# Side-chain changes in a minibinder against a Corynebacterium DUF218 protein

Target, a DUF218 domain-containing protein from Corynebacterium sp. 13CS0277: MRPLVILGCKTEGHRPGPALERRLKAALPYALDGRVVVVSGRDEAPIMADWLIARGVDPQHIRQDNRATSTNENLENSLHLATPPWLVVTSDFHAPRVKMWAAHHSLDVEVLTAPTPKRRIPVLYGREILAVVHSTARMAWRRYRRERE

Starting minibinder, 80 residues: NFNSLFKSPSEFLNFVDAVGPITKFPQLILLYFEVKNIKKELKEFDEKFGDGENEEEREEIVEDLKEAQMDYDELAEELA

Predicted structure:
Amino acid sequence: MRPLVILGCKTEGHRPGPALERRLKAALPYALDGRVVVVSGRDEAPIMADWLIARGVDPQHIRQDNRATSTNENLENSLHLATPPWLVVTSDFHAPRVKMWAAHHSLDVEVLTAPTPKRRIPVLYGREILAVVHSTARMAWRRYRRERE
Amino acid sequence: NFNSLFKSPSEFLNFVDAVGPITKFPQLILLYFEVKNIKKELKEFDEKFGDGENEEEREEIVEDLKEAQMDYDELAEELA
Repeated sequence: MRPLVILGCKTEGHRPGPALERRLKAALPYALDGRVVVVSGRDEAPIMADWLIARGVDPQHIRQDNRATSTNENLENSLHLATPPWLVVTSDFHAPRVKMWAAHHSLDVEVLTAPTPKRRIPVLYGREILAVVHSTARMAWRRYRRERE
Repeated sequence: NFNSLFKSPSEFLNFVDAVGPITKFPQLILLYFEVKNIKKELKEFDEKFGDGENEEEREEIVEDLKEAQMDYDELAEELA
């Protein structure tokens, strides 16, 4: 079975914030299949793990990356915890940036998405478009540097 | 072309770093107005319906406001 990689986002104290909870709910049916589950995000991974365990996921199948602070680091750090191909869970507005970074690393992933409330779609997708511009510039620089090494 | 604009990799990296904050400021503006608009929507909802009416719909507005406010506060703190 493909490892499940769940990307973290904002928490609310010791609980997932609304977007993270939506990701975890979308992931839960796949996490209960007995596959390896990676939870990734600094200070978010323990909260994600606790949420899943409380809902019947076997703790022995959960692996935590508690260090990542960016989408790129989520993928890089998860490589030390599970071998692709992966099922990756994130928010629908974030999926394009995840796919960009996965392609940059030549990672074989399938992105599963959590839905965004309709009221929030214009702003969250608008923010993601702006974030893609920045990520594209960073990737171009990394590719330029690699070609000159 | 970008190659003619930058004489070294460090100049290009400095430009990329400068663009990062620039894209975050428009994001903060989007969130500011989103919070304001959802607050207005909630106020209009409460003027239209009495206590206990359409509580499920009201809770959706409240949750969306909370999430938008959290996103705004996070980005504002990052940019401070």

The target site combined a basic region (Lys10, Arg22, Arg119, Arg120 and Arg127) with a largely nonpolar helical face running from Val123 through Leu130 and Ala137 to Trp141 and Tyr144. Binder helix 1 lay along that face and reached the arginines, while helix 2 faced the basic region. All structures and binding effects were computed, and none was measured. Each variant was made from the running best, initially the starting design, and compared with it.

## Helix 2 and the nonpolar face

The variant p.Ile61Tyr/p.Leu75Trp enlarged two helix 2 residues that grazed target Arg119 and Arg127, respectively. Predicted binding was greatly reduced. Tyr61 lay against Arg119, but binder Glu41 lost its packing there, and Trp75 remained marginal. New salt bridges from binder Asp71 and Glu74 to target Lys10 did not compensate, possibly because the large rings disturbed how the helices sat.

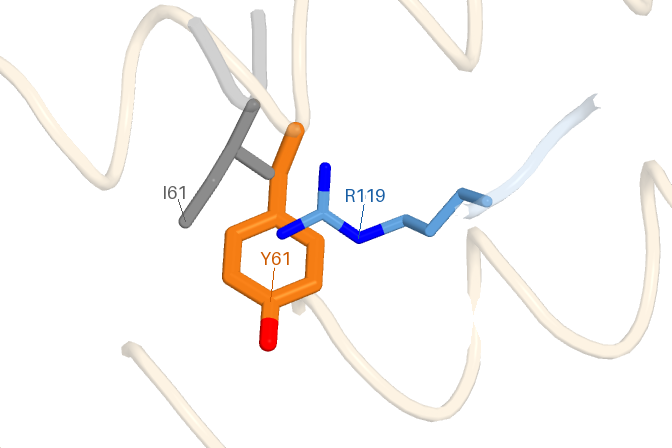
The p.Ile61Tyr change beside target Arg119, with the old side chain in gray, the new one in orange and the target in blue. Only one of the repeated predictions is pictured each time, with dashes for its possible hydrogen bonds; the discussion ignores those that don't recur across predictions.

In p.Phe12Tyr/p.Gln27Pro, the original phenylalanine rested on target Trp141, while the glutamine hydrogen-bonded to target Arg127 and touched Leu130. Predicted affinity fell. Tyr12 only brushed target Ala137, and Pro27 retained just the packing against Arg127. The lost contacts, or strain from proline within a helix, could explain the decline.

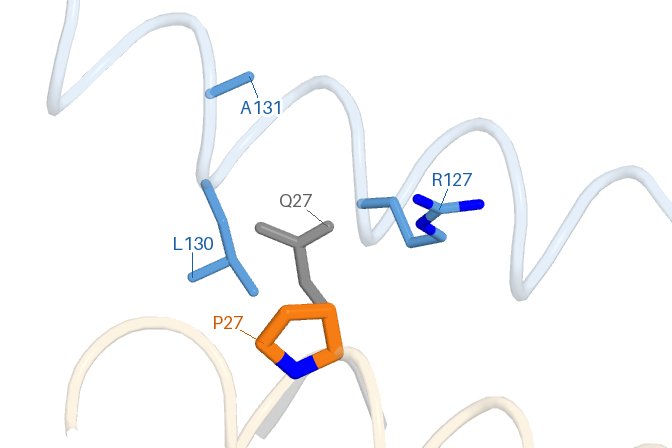
The p.Gln27Pro change with target Arg127, Leu130 and Ala131.

Next, p.Phe12Tyr/p.Glu67Arg altered the same Trp141 partner along with a glutamate that formed salt bridges to target Arg22 and Arg120. This variant was far inferior by the score. It could not be placed reliably on the target, plausibly because Arg67 brought positive charge to an already positive region, although Tyr12 may have contributed.

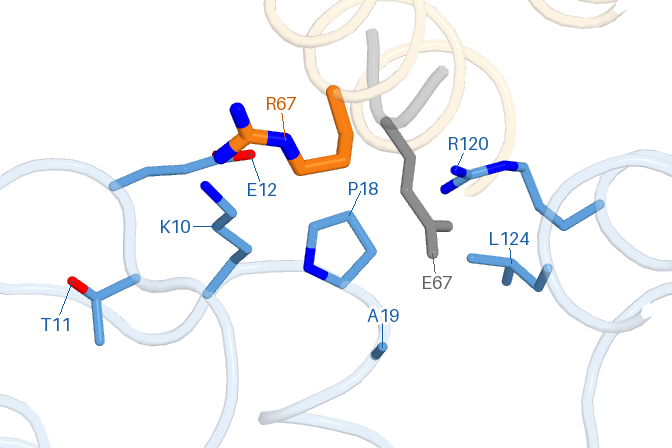
The p.Glu67Arg change near target Lys10, Pro18 and Arg120.

The changes p.Met70Phe/p.Leu75Gly replaced a methionine lying against target Lys10 and Pro18 and the leucine near target Arg127. Predicted affinity fell sharply. Phe70 touched target Lys10 and Glu12 but left Pro18, and Gly75 made no lasting contact. Glycine's flexibility may have weakened helix 2.

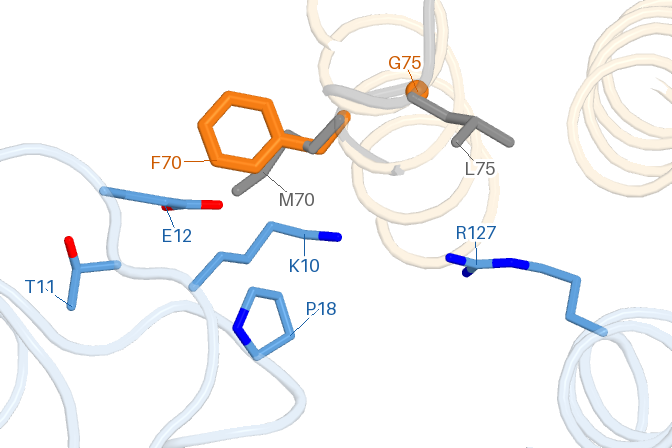
The p.Met70Phe/p.Leu75Gly changes with target Lys10, Glu12, Pro18 and Arg127.

In p.Pro9Ala/p.Asp71Glu, the proline had skimmed target Trp141 and Tyr144, and the aspartate had paired with target Arg120. The variant was predicted to bind more weakly. Yet Ala9 settled against Trp141, and Glu71 formed salt bridges to target Arg120 and Arg127. These contacts did not explain the loss.

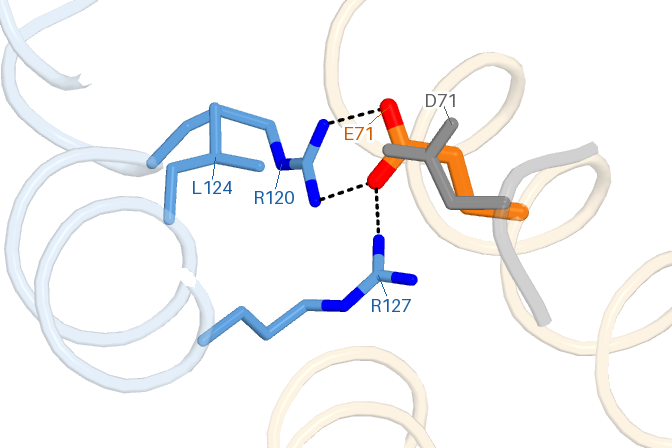
The p.Asp71Glu change with target Arg120, Leu124 and Arg127.

## The middle of the site and its flanks

The variant p.Leu31Met/p.Glu34Lys changed a leucine seated on target Val123 and Arg127 and a glutamate that touched Val123 and paired with target Arg120. Predicted binding was strongly reduced. No dependable binding orientation emerged. Repulsion between Lys34 and Arg120 was a likely cause, but the effect of Met31 was not separated from it.

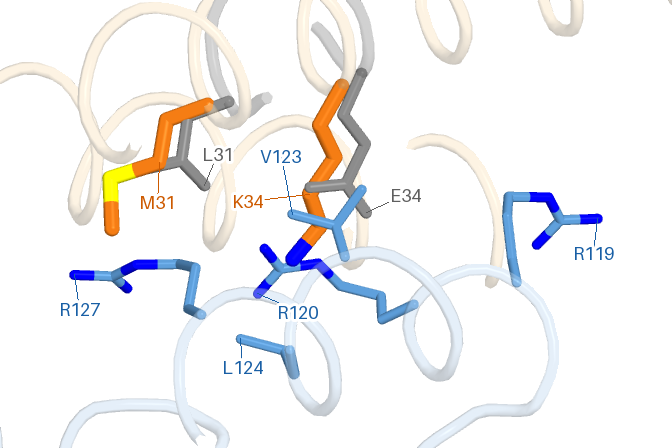
The p.Leu31Met/p.Glu34Lys variant overlaid on the earlier design's pose, near target Arg120, Val123 and Arg127.

With p.Thr23Phe/p.Met70Asp, the binder exchanged a threonine that touched target Leu130 and the methionine against target Lys10 and Pro18. Predicted binding was essentially unchanged. Phe23 reached target Val133 and His134, whereas Asp70 sat near the similarly charged target Glu12. Better packing may have offset that repulsion.

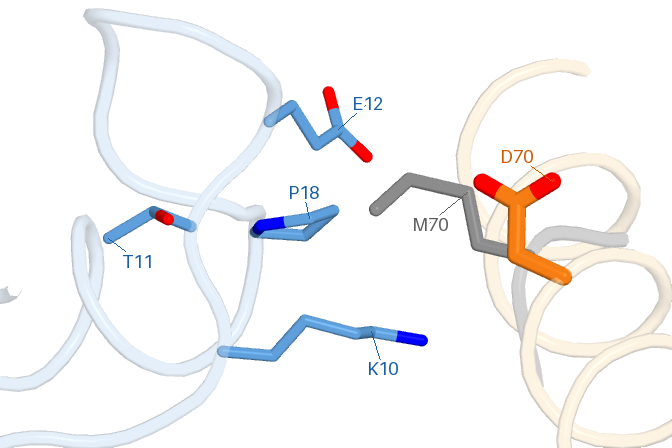
The p.Met70Asp change with target Lys10, Glu12 and Pro18.

The changes p.Glu34Met/p.Asp71Glu affected two acids that each formed a salt bridge to target Arg120. The variant was predicted to bind much more weakly, and its placement was uncertain. As with Lys34, removal of the acid at position 34 was a plausible cause, although Glu71 had also appeared in an inferior variant.

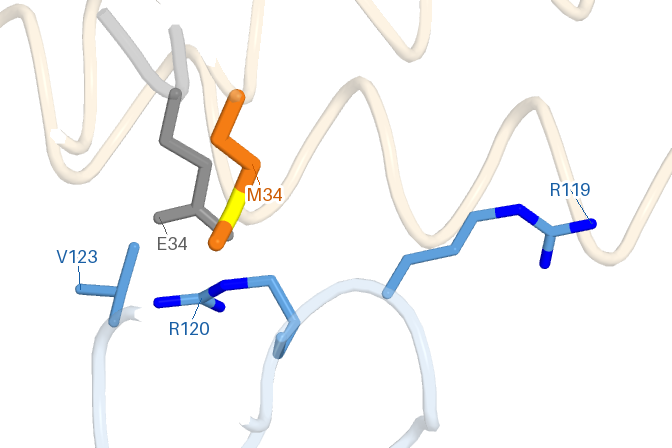
The p.Glu34Met change with target Arg119, Arg120 and Val123.

In p.Phe12Trp/p.Ala68Leu, larger residues replaced the phenylalanine on target Trp141 and an alanine that just reached target Arg120. Predicted affinity fell steeply. The complex was poorly defined, so crowding at either position was only a possible explanation.

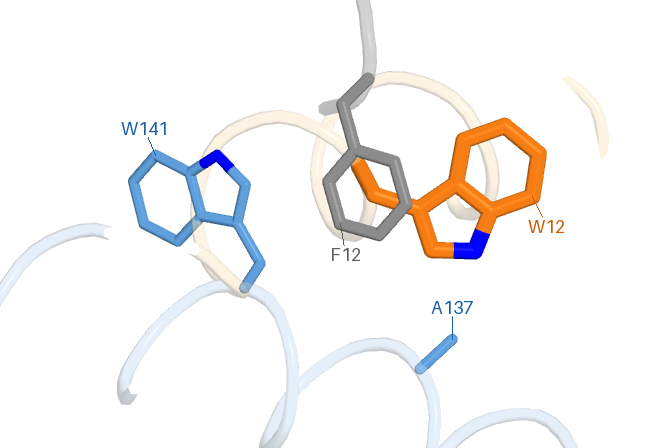
The p.Phe12Trp change overlaid on the earlier design's pose, with target Ala137 and Trp141.

## Around target Arg22, Arg119 and Arg120

The variant p.Glu67His/p.Ala68Trp replaced the glutamate linking target Arg22 and Arg120, together with the adjacent alanine near Arg120. It was markedly inferior by the score and had no reliable placement. Histidine cannot supply the lost negative charge, and tryptophan may have been too bulky.

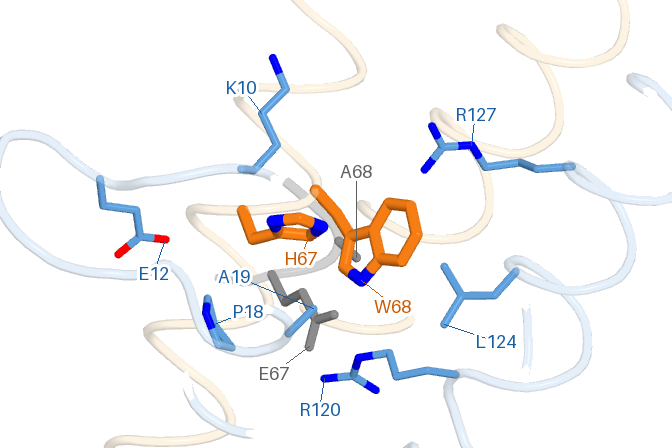
The p.Glu67His/p.Ala68Trp changes near target Pro18, Arg120 and Leu124.

In p.Val16Thr/p.Glu67Asp, a valine on target Ala137 became polar, and the acid paired with target Arg22 and Arg120 was shortened. Predicted affinity stayed about level, and the variant was not carried forward. Asp67 preserved those salt bridges, while binder Glu63 and Asp71 newly paired with target Arg22 and Lys10, respectively. Thr16 only grazed target His134, so lost nonpolar packing may have cancelled an electrostatic gain.

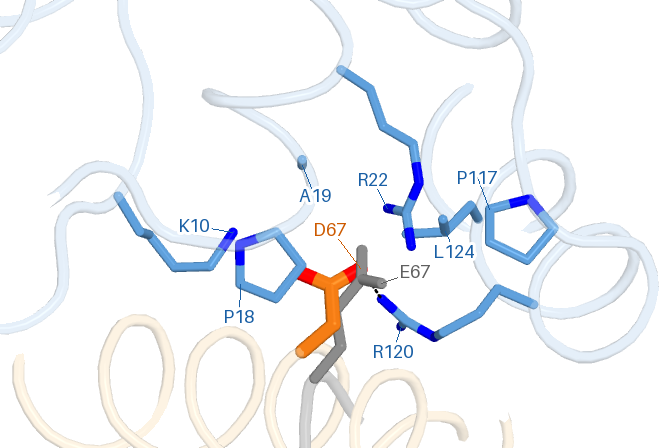
The p.Glu67Asp change with target Lys10, Pro18, Arg22 and Arg120.

The changes p.Ile38Lys/p.Glu67Gln replaced an isoleucine lying against target Arg119 and neutralized the partner of target Arg22 and Arg120. Predicted binding was greatly reduced, with no well-defined complex. Glutamine cannot form salt bridges, and Lys38 probably faced repulsion from Arg119, so either change could have been responsible.

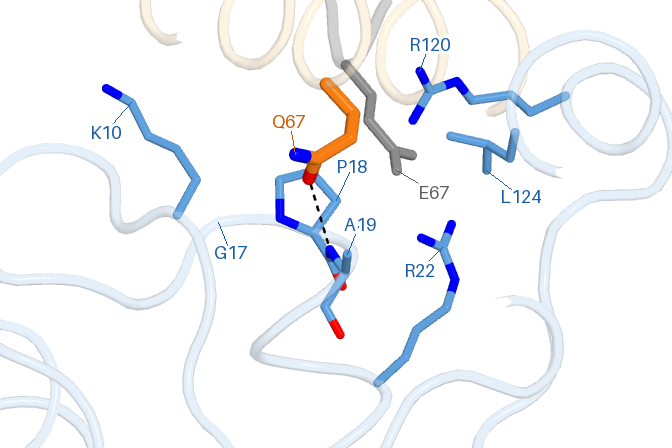
The p.Glu67Gln change near target Pro18, Arg22 and Arg120.

In p.Glu41Lys/p.Leu75Val, the glutamate had formed a salt bridge to target Arg119, and the leucine had lightly touched target Arg127. A large fall in predicted affinity followed, and the binder's position was unresolved. Charge reversal beside Arg119 may have been the cause, or valine may have suited the helix poorly.

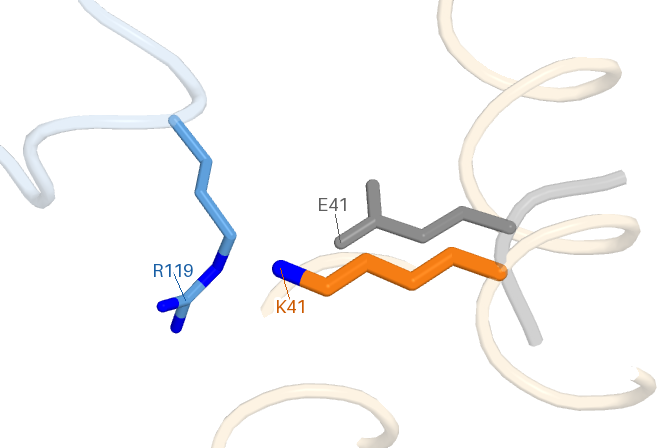
The p.Glu41Lys change beside target Arg119.

The variant p.Glu41Thr/p.Glu60Tyr removed that same bridging acid and another at the fringe of target Arg119. Predicted binding was about the same. Thr41 had no persistent target contact, and Tyr60 stayed peripheral. The Glu41 salt bridge therefore appeared dispensable in this setting, suggesting that its loss alone had not caused the preceding decline.

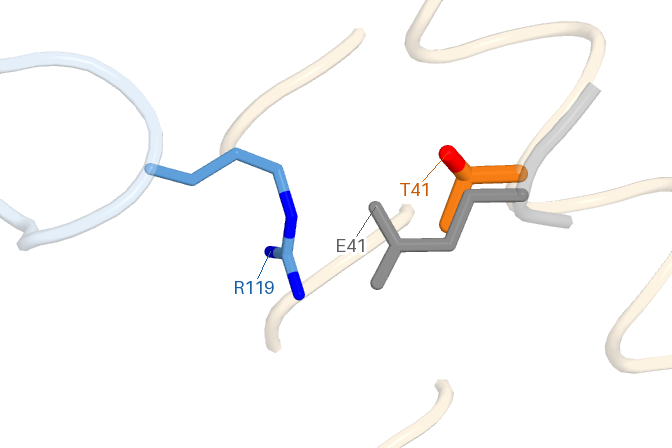
The p.Glu41Thr change beside target Arg119.

## Target Leu130, the basic region and Trp141

In p.Pro26Ile/p.Glu67Asp, a helix 1 proline that skimmed target Leu130 was replaced, and the acid paired with target Arg22 and Arg120 was again shortened. Predicted binding was improved, and this variant became the running best. Ile26 packed against Leu130, while Asp67 kept the arginine salt bridges and also engaged target Lys10. Binder Glu63, Ala68 and Asp71 gained packing against target Pro18, Arg120 and Lys10, respectively. Added nonpolar contact, a more regular helix 1 and a closer fit of helix 2 were all plausible contributors, but neither change was tested alone.

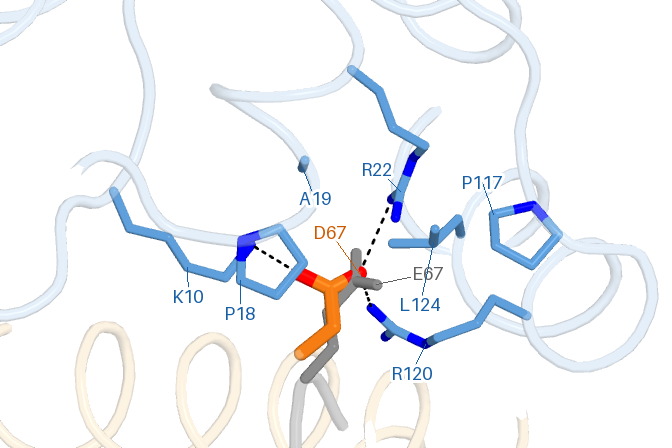
The p.Glu67Asp change among target Lys10, Pro18, Arg22 and Arg120.

On that background, p.Leu13Lys/p.Pro21Leu replaced a leucine resting on target Trp141 and a helix 1 proline with no sustained target contact. Predicted affinity rose, and both changes were kept. Lys13 still lay against Trp141, and Leu21 remained outside the interface. Binder Val16 gained contact with Trp141, while target Tyr144 gained packing from binder Asn3 and a backbone hydrogen bond with binder Phe6. Lysine's long side chain can lie favorably across an aromatic ring, and removing the proline may have reseated helix 1, but the two effects were not distinguished.

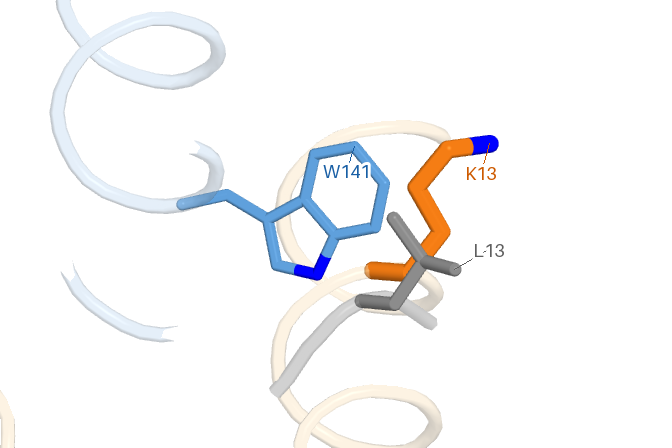
The p.Leu13Lys change beside target Trp141.

## The whole interface

The best design overall carried p.Leu13Lys/p.Pro21Leu/p.Pro26Ile/p.Glu67Asp. Its interface was modelled with confidence, and it was predicted to bind much more tightly than the starting design.

Final sequence: NFNSLFKSPSEFKNFVDAVGLITKFIQLILLYFEVKNIKKELKEFDEKFGDGENEEEREEIVEDLKDAQMDYDELAEELA

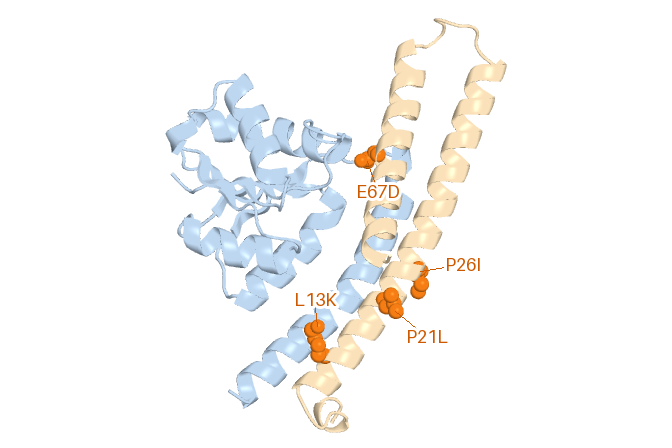
The final complex, with the target in pale blue, the binder in pale orange and side chains that differ from the start as orange spheres.

Opposite the target's basic region, the predictions favored an acidic binder surface. Binder Asp67 engaged target Lys10, Arg22 and Arg120, supported by binder Glu34, Glu63, Asp64 and Asp71. Position 67 accepted either acid, but every variant lacking an acid at 34 or 67 was far inferior by the score. Position 41 tolerated neutral threonine.

Along the nonpolar face, the predictions favored binder Phe12, Lys13 and Val16 around target Trp141, and binder Ile26 on target Leu130. Binder Gln27 supplied a hydrogen bond to target Arg127, and binder Leu31 covered target Val123. Both improvements included removal of a proline from the middle of helix 1.

The predictions argued against positive charge at binder positions 34, 38, 41 and 67, proline at 27, larger rings at 12, bulky residues at 68, glutamate at 71 and replacement of Leu75. Because changes were always made in pairs, these preferences for individual positions remain inferences.